# Fitting a minibinder to alkylmercury lyase

How can a small protein cover a patch where greasy side chains, charged groups and bare backbone lie side by side? Nonpolar surface favors burial, while charges and backbone groups need partners to replace the water they lose. This site on alkylmercury lyase from Mycobacteriales presents all three to a 67-residue binder.

Target sequence: MSTDSIPADVFATIAPADRDRALLRAALRLLAHGAPVTVTELAAAAGVDAGDLEETPIGADIEYDEQGRVLGWGLTLNPTPHRFTVAGHQLYTWCAPDTLVFPAVIGASAHVESECPVTVSAVRLTVDPVTGVTDLQPAAAMVG

Starting binder: MNYYLFVERMGDQYLAVVFDSETKNIVDMRLVKKEELEKVKKEYGIENKPIIELTGESMAEVYIIFR

Predicted structure:
């Protein structure tokens, strides 16, 4: 029995944007391997044609290397203040809330070293897709 | 405005997301302790609405689409 009870008006609003969701999910899972991702790999994993990727509006935000491989899309190989270590690979996220969300999509625990958005003080935590947030340091830190 | 509070349980804490279904935007996103959830509802005037608990996968879908 599902514990997710969504009011009908909310459900109609959040019904999936199938292709964009599939692309972002595939990108996160592939980037979590710690290396640039070819457009061919991403398109195959998402179940779309590579030509369709170039024509999507969300594709405009993709970070590429000089060879045209994907370096980042929310989860990134490019350094940011939000360090995100997953499966033995140190990556980064574009913003702090990404660090809380992405482990569930990737299916792996992540160690996070980020900054409080207000004080810019260091924040450290582990985010696990099953057990949630552990080892939050400092214990009263805000992540958001 | 038509605010809803989504939560995902993350051990001793909750990822709290306030979503406006009229504008289709996330207006707030915070990691909070359980006792702080009613404070979030008061901030947004939704004391009388249920808290909607999502799985991590469902919360990720909401976040990715509407961030």

Every structure and every verdict on binding here comes from computation, with nothing measured. Each mutant is compared with the parent sequence, meaning the best design so far. Substitutions are always in the binder.

## The first strand and second helix

Q: What happens when M10G removes a side chain from the first strand?

A: Predicted affinity is lower. Met10 lies against target Gly132 and Val133 and makes a backbone hydrogen bond with Val133. Gly10 only grazes that loop, and the bond is gone. Glycine still has the backbone atoms for it, so the side chain probably helps hold the strand in place.

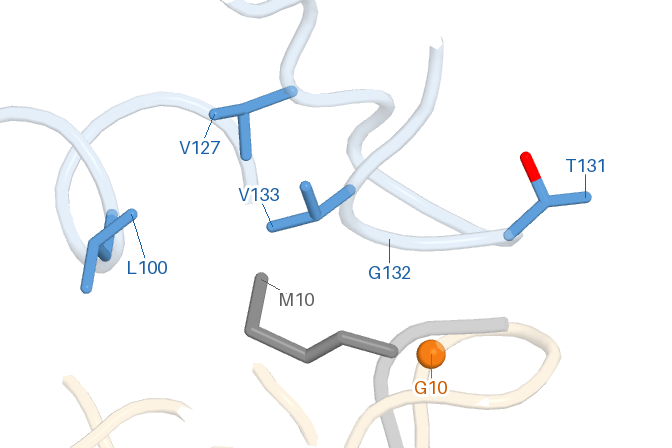
M10G beside target Gly132 and Val133, with the old side chain gray, the new one orange and target residues blue. Only one of the repeated predictions is pictured each time, with dashes for its possible hydrogen bonds; some don't hold up in repeat predictions, and the text doesn't count them.

Q: And if S58Q lengthens a polar side chain in the second helix?

A: This mutant is predicted to bind better and becomes the parent sequence. Ser58 has no steady contact, whereas Gln58 reaches target Phe11. The binder also shifts: its Leu54 and Val62 join in around Phe11, and its Ile64 meets target Trp73. Binder Met10 loses its hold on target Val133, and binder Leu15 leaves target Leu100. The gain may belong to the whole new arrangement.

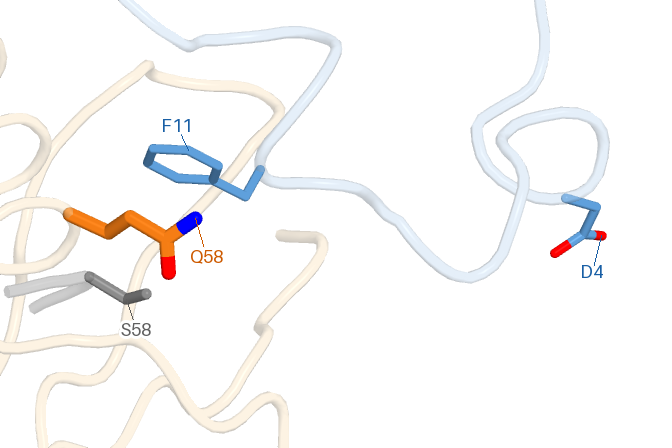
S58Q with target Asp4 and Phe11.

Q: What comes of pairing Y4P in the first strand with I64F in the helix?

A: The pair is less likely to bind, by the model. Pro4 touches target Val10 as Tyr4 does, and Phe64 keeps the isoleucine's partners, target Leu24, Trp73 and Phe102. The contacts do not explain the decline. Proline could disturb the strand, or the ring could fit awkwardly, but neither substitution is tested alone.

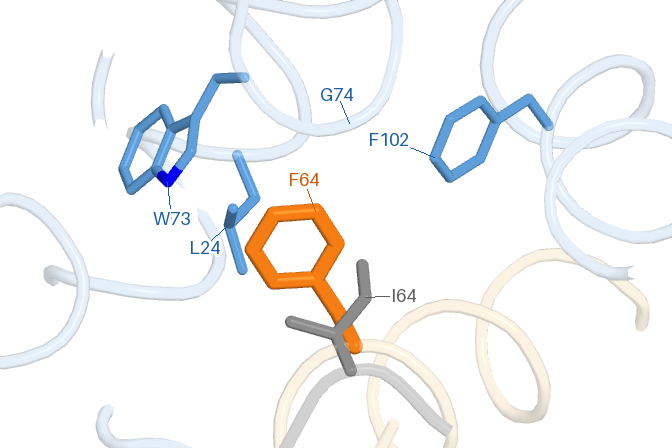
I64F among target Leu24, Trp73 and Phe102.

## Along the second helix

Q: How does the smaller, more polar side chain of I64T fare?

A: Predicted affinity is about the same, and the parent sequence stays. Threonine, branched like isoleucine, still reaches target Leu24, Trp73 and Phe102. Elsewhere, binder Gly11 gains a backbone hydrogen bond with target Thr131. The hydrophobic cluster apparently tolerates a hydroxyl on a compact side chain.

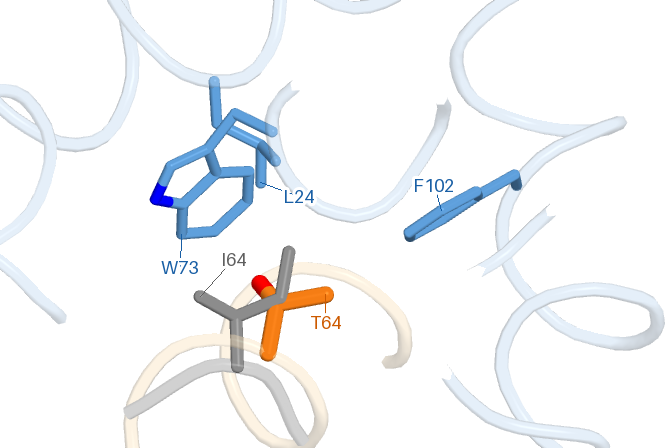
I64T facing target Leu24, Trp73 and Phe102.

Q: What does a ring do one position along, in I65F?

A: Predicted affinity is higher, and Phe65 is carried forward. Ile65 rests on target Pro16; phenylalanine keeps that contact and extends to target Asp20 and Ile58. The broader ring probably buries more surface. The gain comes even though binder Glu57 loses its salt bridge to target Arg25.

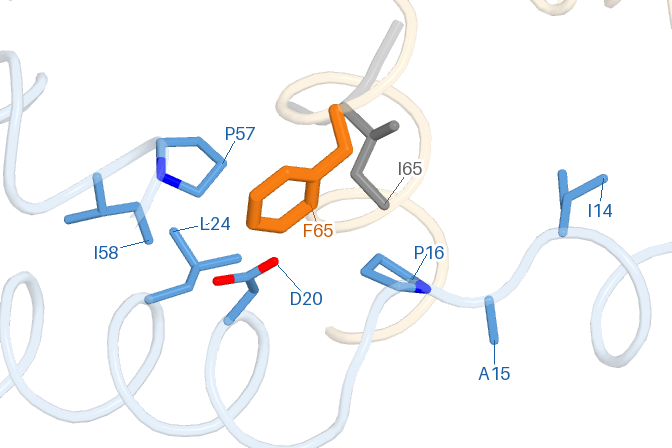
I65F with target Pro16, Asp20 and Ile58.

Q: What follows when A60Q lengthens a side chain in mid-helix?

A: The mutant is predicted to bind far worse. Ala60 sits just at the edge of contact with target Leu24, Val101 and Val105. Gln60 presses against both valines, while binder Ile64 loses target Trp73. A polar amide in this tight, greasy space likely props the helix away from its seat.

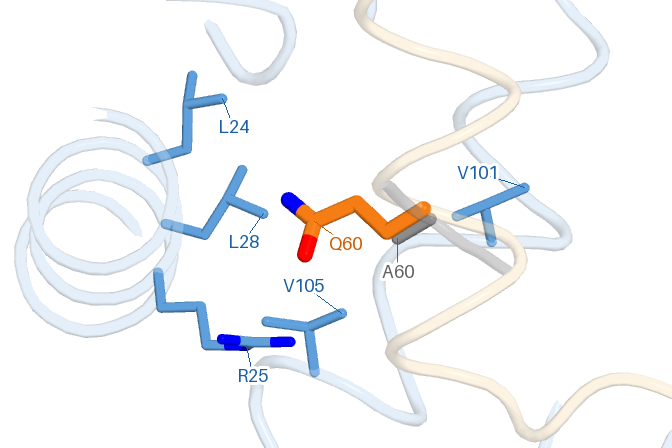
A60Q near target Leu24, Val101 and Val105.

Q: What about a shorter, charged residue there, A60D?

A: Again, predicted affinity is much lower. Asp60 meets target Val105 and the binder shifts. Some contacts form elsewhere, but binder Glu57 loses its salt bridge with target Arg29, and binder Glu61 leaves target Pro16. Both replacements are larger and more polar than alanine, so size and polarity cannot be separated as causes.

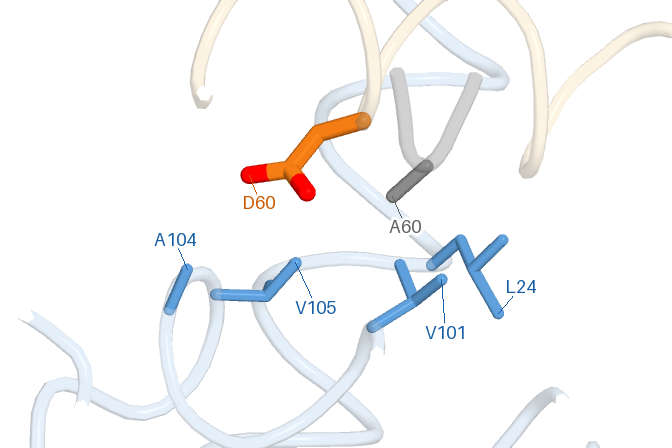
A60D near target Val101 and Val105.

Q: How does the neighboring position take a charge reversal, E61K?

A: By the model, it is far less likely to bind. Glu61 lies against target Pro16 and Arg21 and forms a salt bridge with the arginine. Lys61 keeps Pro16 but hydrogen-bonds to the backbone of target Thr13 instead. The binder moves, giving up contacts at target Val10, Phe11 and Ile14. The ion pair plausibly helps position the helix.

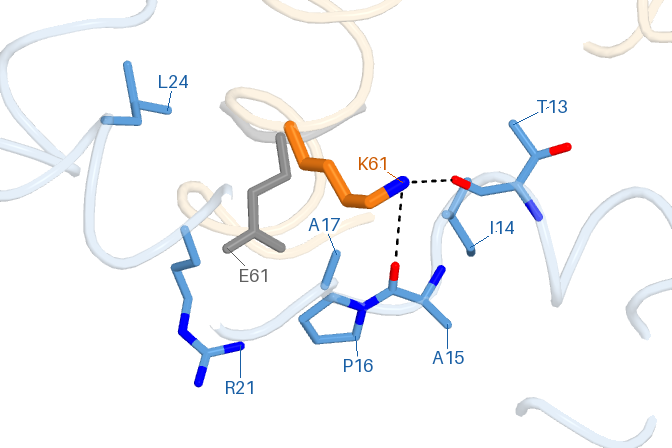
E61K with target Thr13, Pro16 and Arg21.

## The sheet and the helix beside it

Q: What do Q13Y in the second strand and K24R in the third do together?

A: Together they are predicted to bind better, and both enter the parent sequence. Gln13 hydrogen-bonds to the backbone of target Val133; Tyr13 instead lays its ring on Val133 and Leu136. Arg24 merely brushes target Thr13 and Ile14, where Lys24 has no steady contact. Binder Met10 regains its packing and backbone bond with Val133, and binder Glu57 switches from target Arg29 to Arg25. Tyrosine looks the likelier contributor, but this mutant cannot divide the credit.

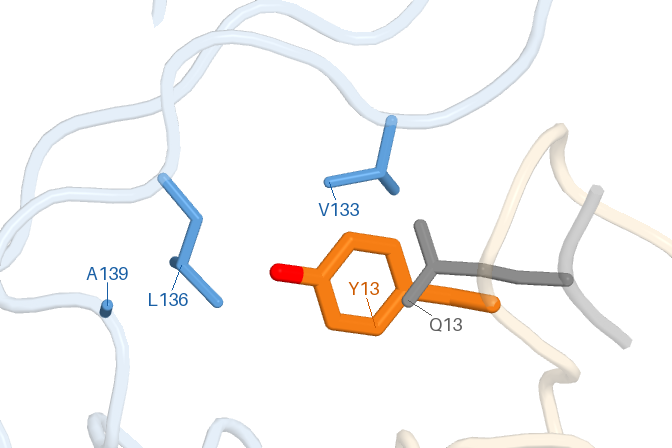
Q13Y with target Val133, Leu136 and Ala139.

Q: What is the effect of M10L in the first strand?

A: Predicted affinity hardly moves, so Met10 stays. Leucine preserves both the packing on target Gly132 and Val133 and the backbone hydrogen bond. A nonpolar side chain of similar bulk seems sufficient.

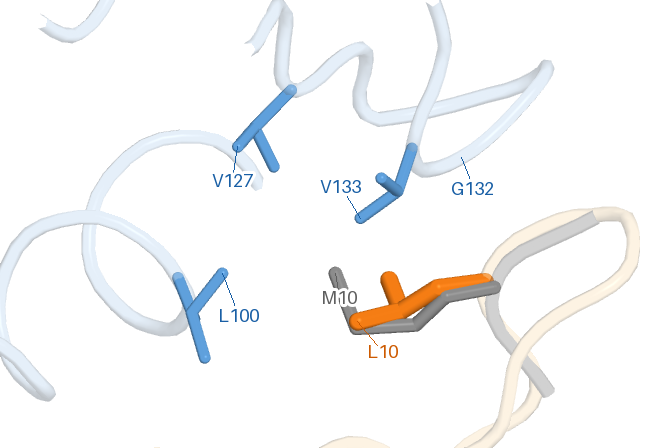
M10L against target Gly132 and Val133.

Q: What happens when E57R reverses a charge early in the helix?

A: It is predicted to bind worse. Glu57 forms a salt bridge with target Arg25, whereas Arg57 puts a positive charge beside it. Either the lost attraction or the new repulsion could be responsible.

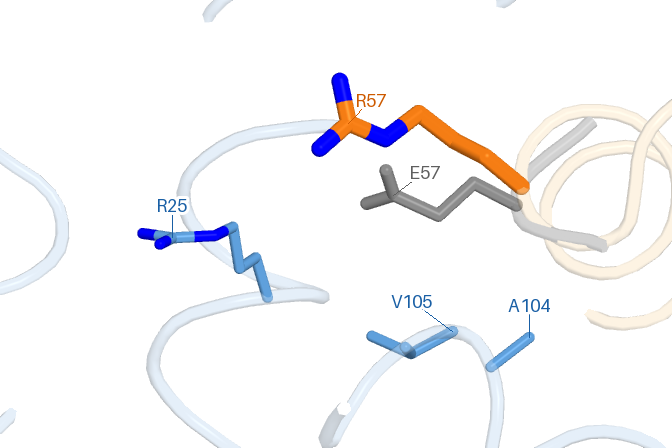
E57R beside target Arg25.

Q: How does N2Q, near the amino terminus, combine with Y13G?

A: Predicted affinity is lower for the pair. Neither Asn2 nor Gln2 holds a steady contact. Gly13 gives up the tyrosine's packing on target Val133 and Leu136, and binder Met10 loses its backbone bond to Val133. This points toward the missing ring, although the two substitutions are not separated.

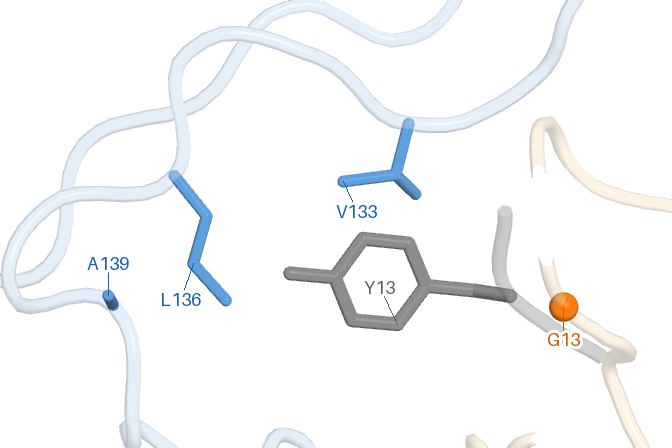
Y13G with target Val133 and Leu136.

Q: What does an amide do in the first strand, with M10N?

A: The mutant is less likely to bind, by the model. Asn10 touches target Gly132 and hydrogen-bonds to the backbone of Val133, but lacks methionine's packing on that valine. Binder Tyr13 loses Val133 as well. Taken with glycine and leucine, this suggests that position 10 needs nonpolar bulk.

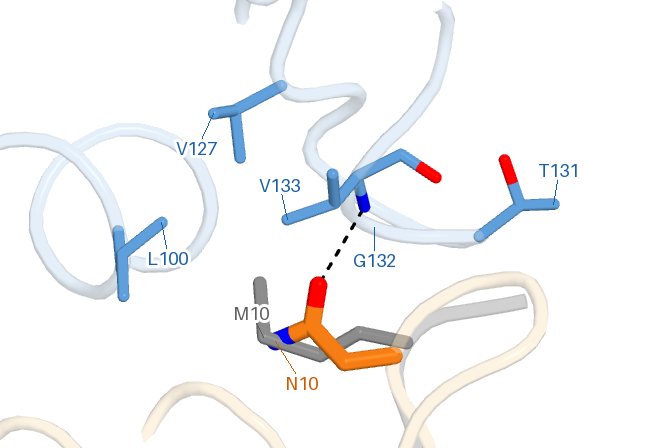
M10N beside target Gly132 and Val133.

Q: What if Y13R and I64K introduce two positive charges?

A: This combination is predicted to bind worse. Arg13 trades packing on target Val133 and Leu136 for a hydrogen bond to the backbone of target Ala139. Lys64 keeps target Leu24 and Trp73 but loses Phe102, and binder Arg67 loses its salt bridge with target Asp98. Each substitution puts charge at a hydrophobic patch, so either could be costly.

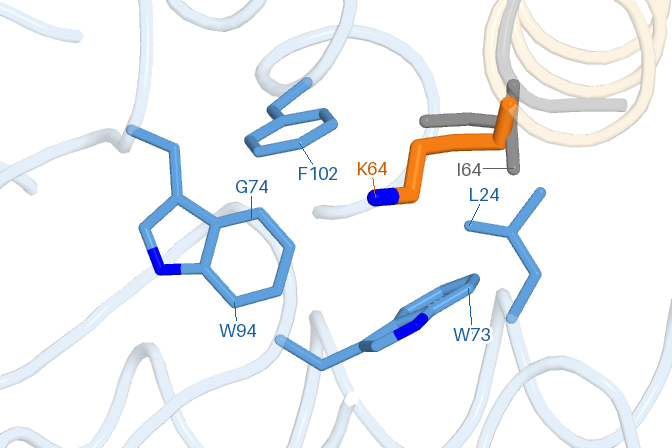
I64K near target Leu24, Trp73 and Phe102.

Q: How does an uncharged side chain, E57L, compare?

A: Predicted affinity is essentially unchanged, and the parent sequence keeps Glu57. Leucine gives up the salt bridge with target Arg25 and settles against target Val105. That packing may compensate, or the bridge may be worth little. Either way, arginine's poorer showing here seems to involve more than a lost ion pair.

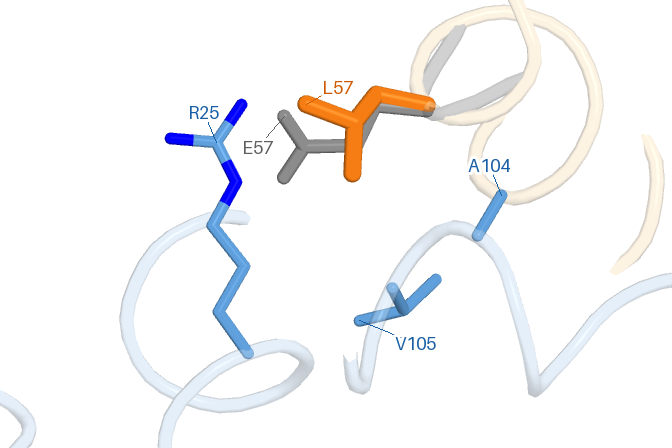
E57L with target Arg25 and Val105.

## Around the target's amino-terminal helices

Q: What does F66L do at the end of the binder's helix?

A: The mutant is about as likely to bind, by the model, and is not kept. Phe66 and Leu66 both rest on target Ile14, so this contact does not appear to require an aromatic ring.

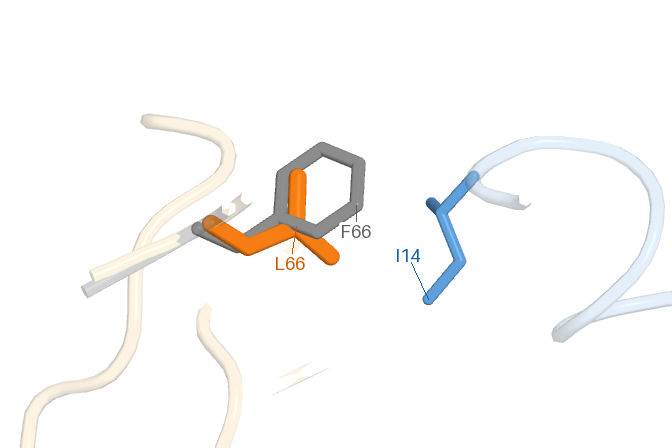
F66L against target Ile14.

Q: What of S21L in a loop, together with K34E in the first helix?

A: They are predicted to bind much as the parent sequence does, and neither is retained. Leu21 reaches target Val10, where Ser21 has no steady partner, and position 34 makes no lasting contact with either charge. The binder also picks up target Ile6 and Pro7. Added contacts need not bring a predicted gain.

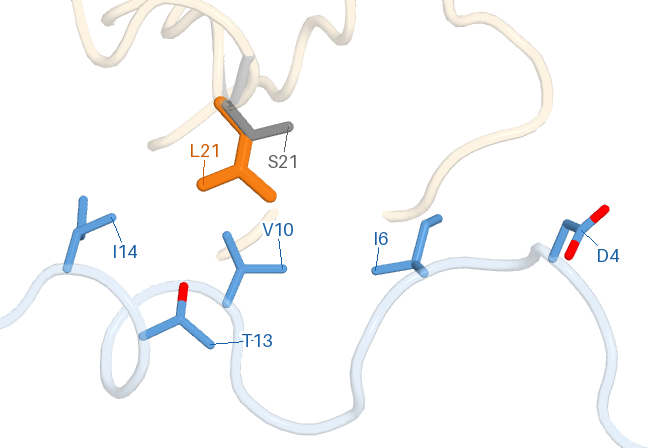
S21L near target Ile6 and Val10.

Q: What happens when Y63E puts an acid in the second helix?

A: Predicted affinity holds about level, and Tyr63 stays. Tyrosine lies on target Pro97, Asp98 and Val101 and hydrogen-bonds to Asp98. Glutamate touches the same residues but replaces the bond with a nearby like charge. The contacts do not explain why this is tolerated.

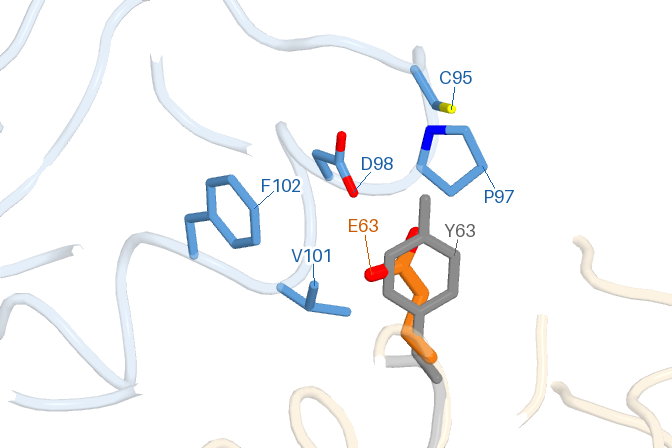
Y63E with target Pro97, Asp98 and Val101.

Q: And if L54V shortens a side chain in the fourth strand?

A: It is predicted to bind about equally well, leaving the parent sequence as it is. Leu54 touches target Phe11, while Val54 has no steady contact. Binder Gln58 and Val62 also cover Phe11, which may make the leucine dispensable.

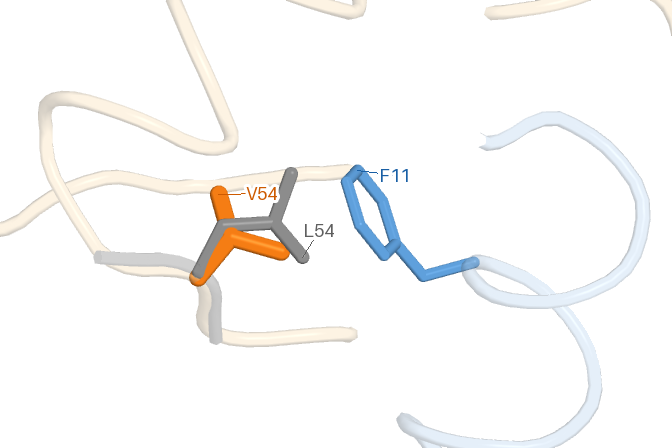
L54V near target Phe11.

## The whole interface

The best design carries Q13Y, K24R, S58Q and I65F. Its predicted affinity is far higher than that of the starting binder, and its interface is modelled with confidence.

Final binder: MNYYLFVERMGDYYLAVVFDSETRNIVDMRLVKKEELEKVKKEYGIENKPIIELTGEQMAEVYIFFR

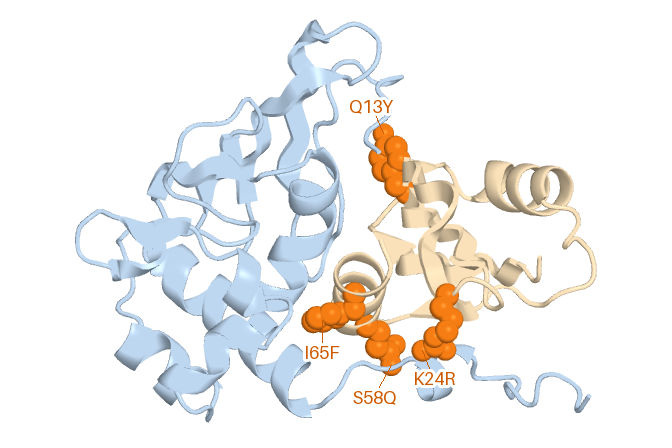
The final complex, with the target pale blue, the binder pale orange and side chains that differ from the start as orange spheres.

What does this target want? In the binder's second helix, the predictions favor Gln58 on target Phe11, Glu61 paired with target Arg21, and Phe65 spread across target Pro16, Asp20, Leu24 and Ile58. They favor small, nonpolar Ala60 beside target Val101, and accept compact isoleucine or threonine at position 64 against target Leu24, Trp73 and Phe102. In the sheet, they favor methionine or leucine at position 10, with its backbone bonded to target Val133, and probably tyrosine at position 13 over Val133 and Leu136.

Binder positions 54, 63 and 66 tolerate the replacements tried, and position 57 takes glutamate or leucine. Above all, the predictions argue against larger polar side chains at position 60 and a positive charge at 61. They also disfavor arginine at 57, and glycine or asparagine at 10.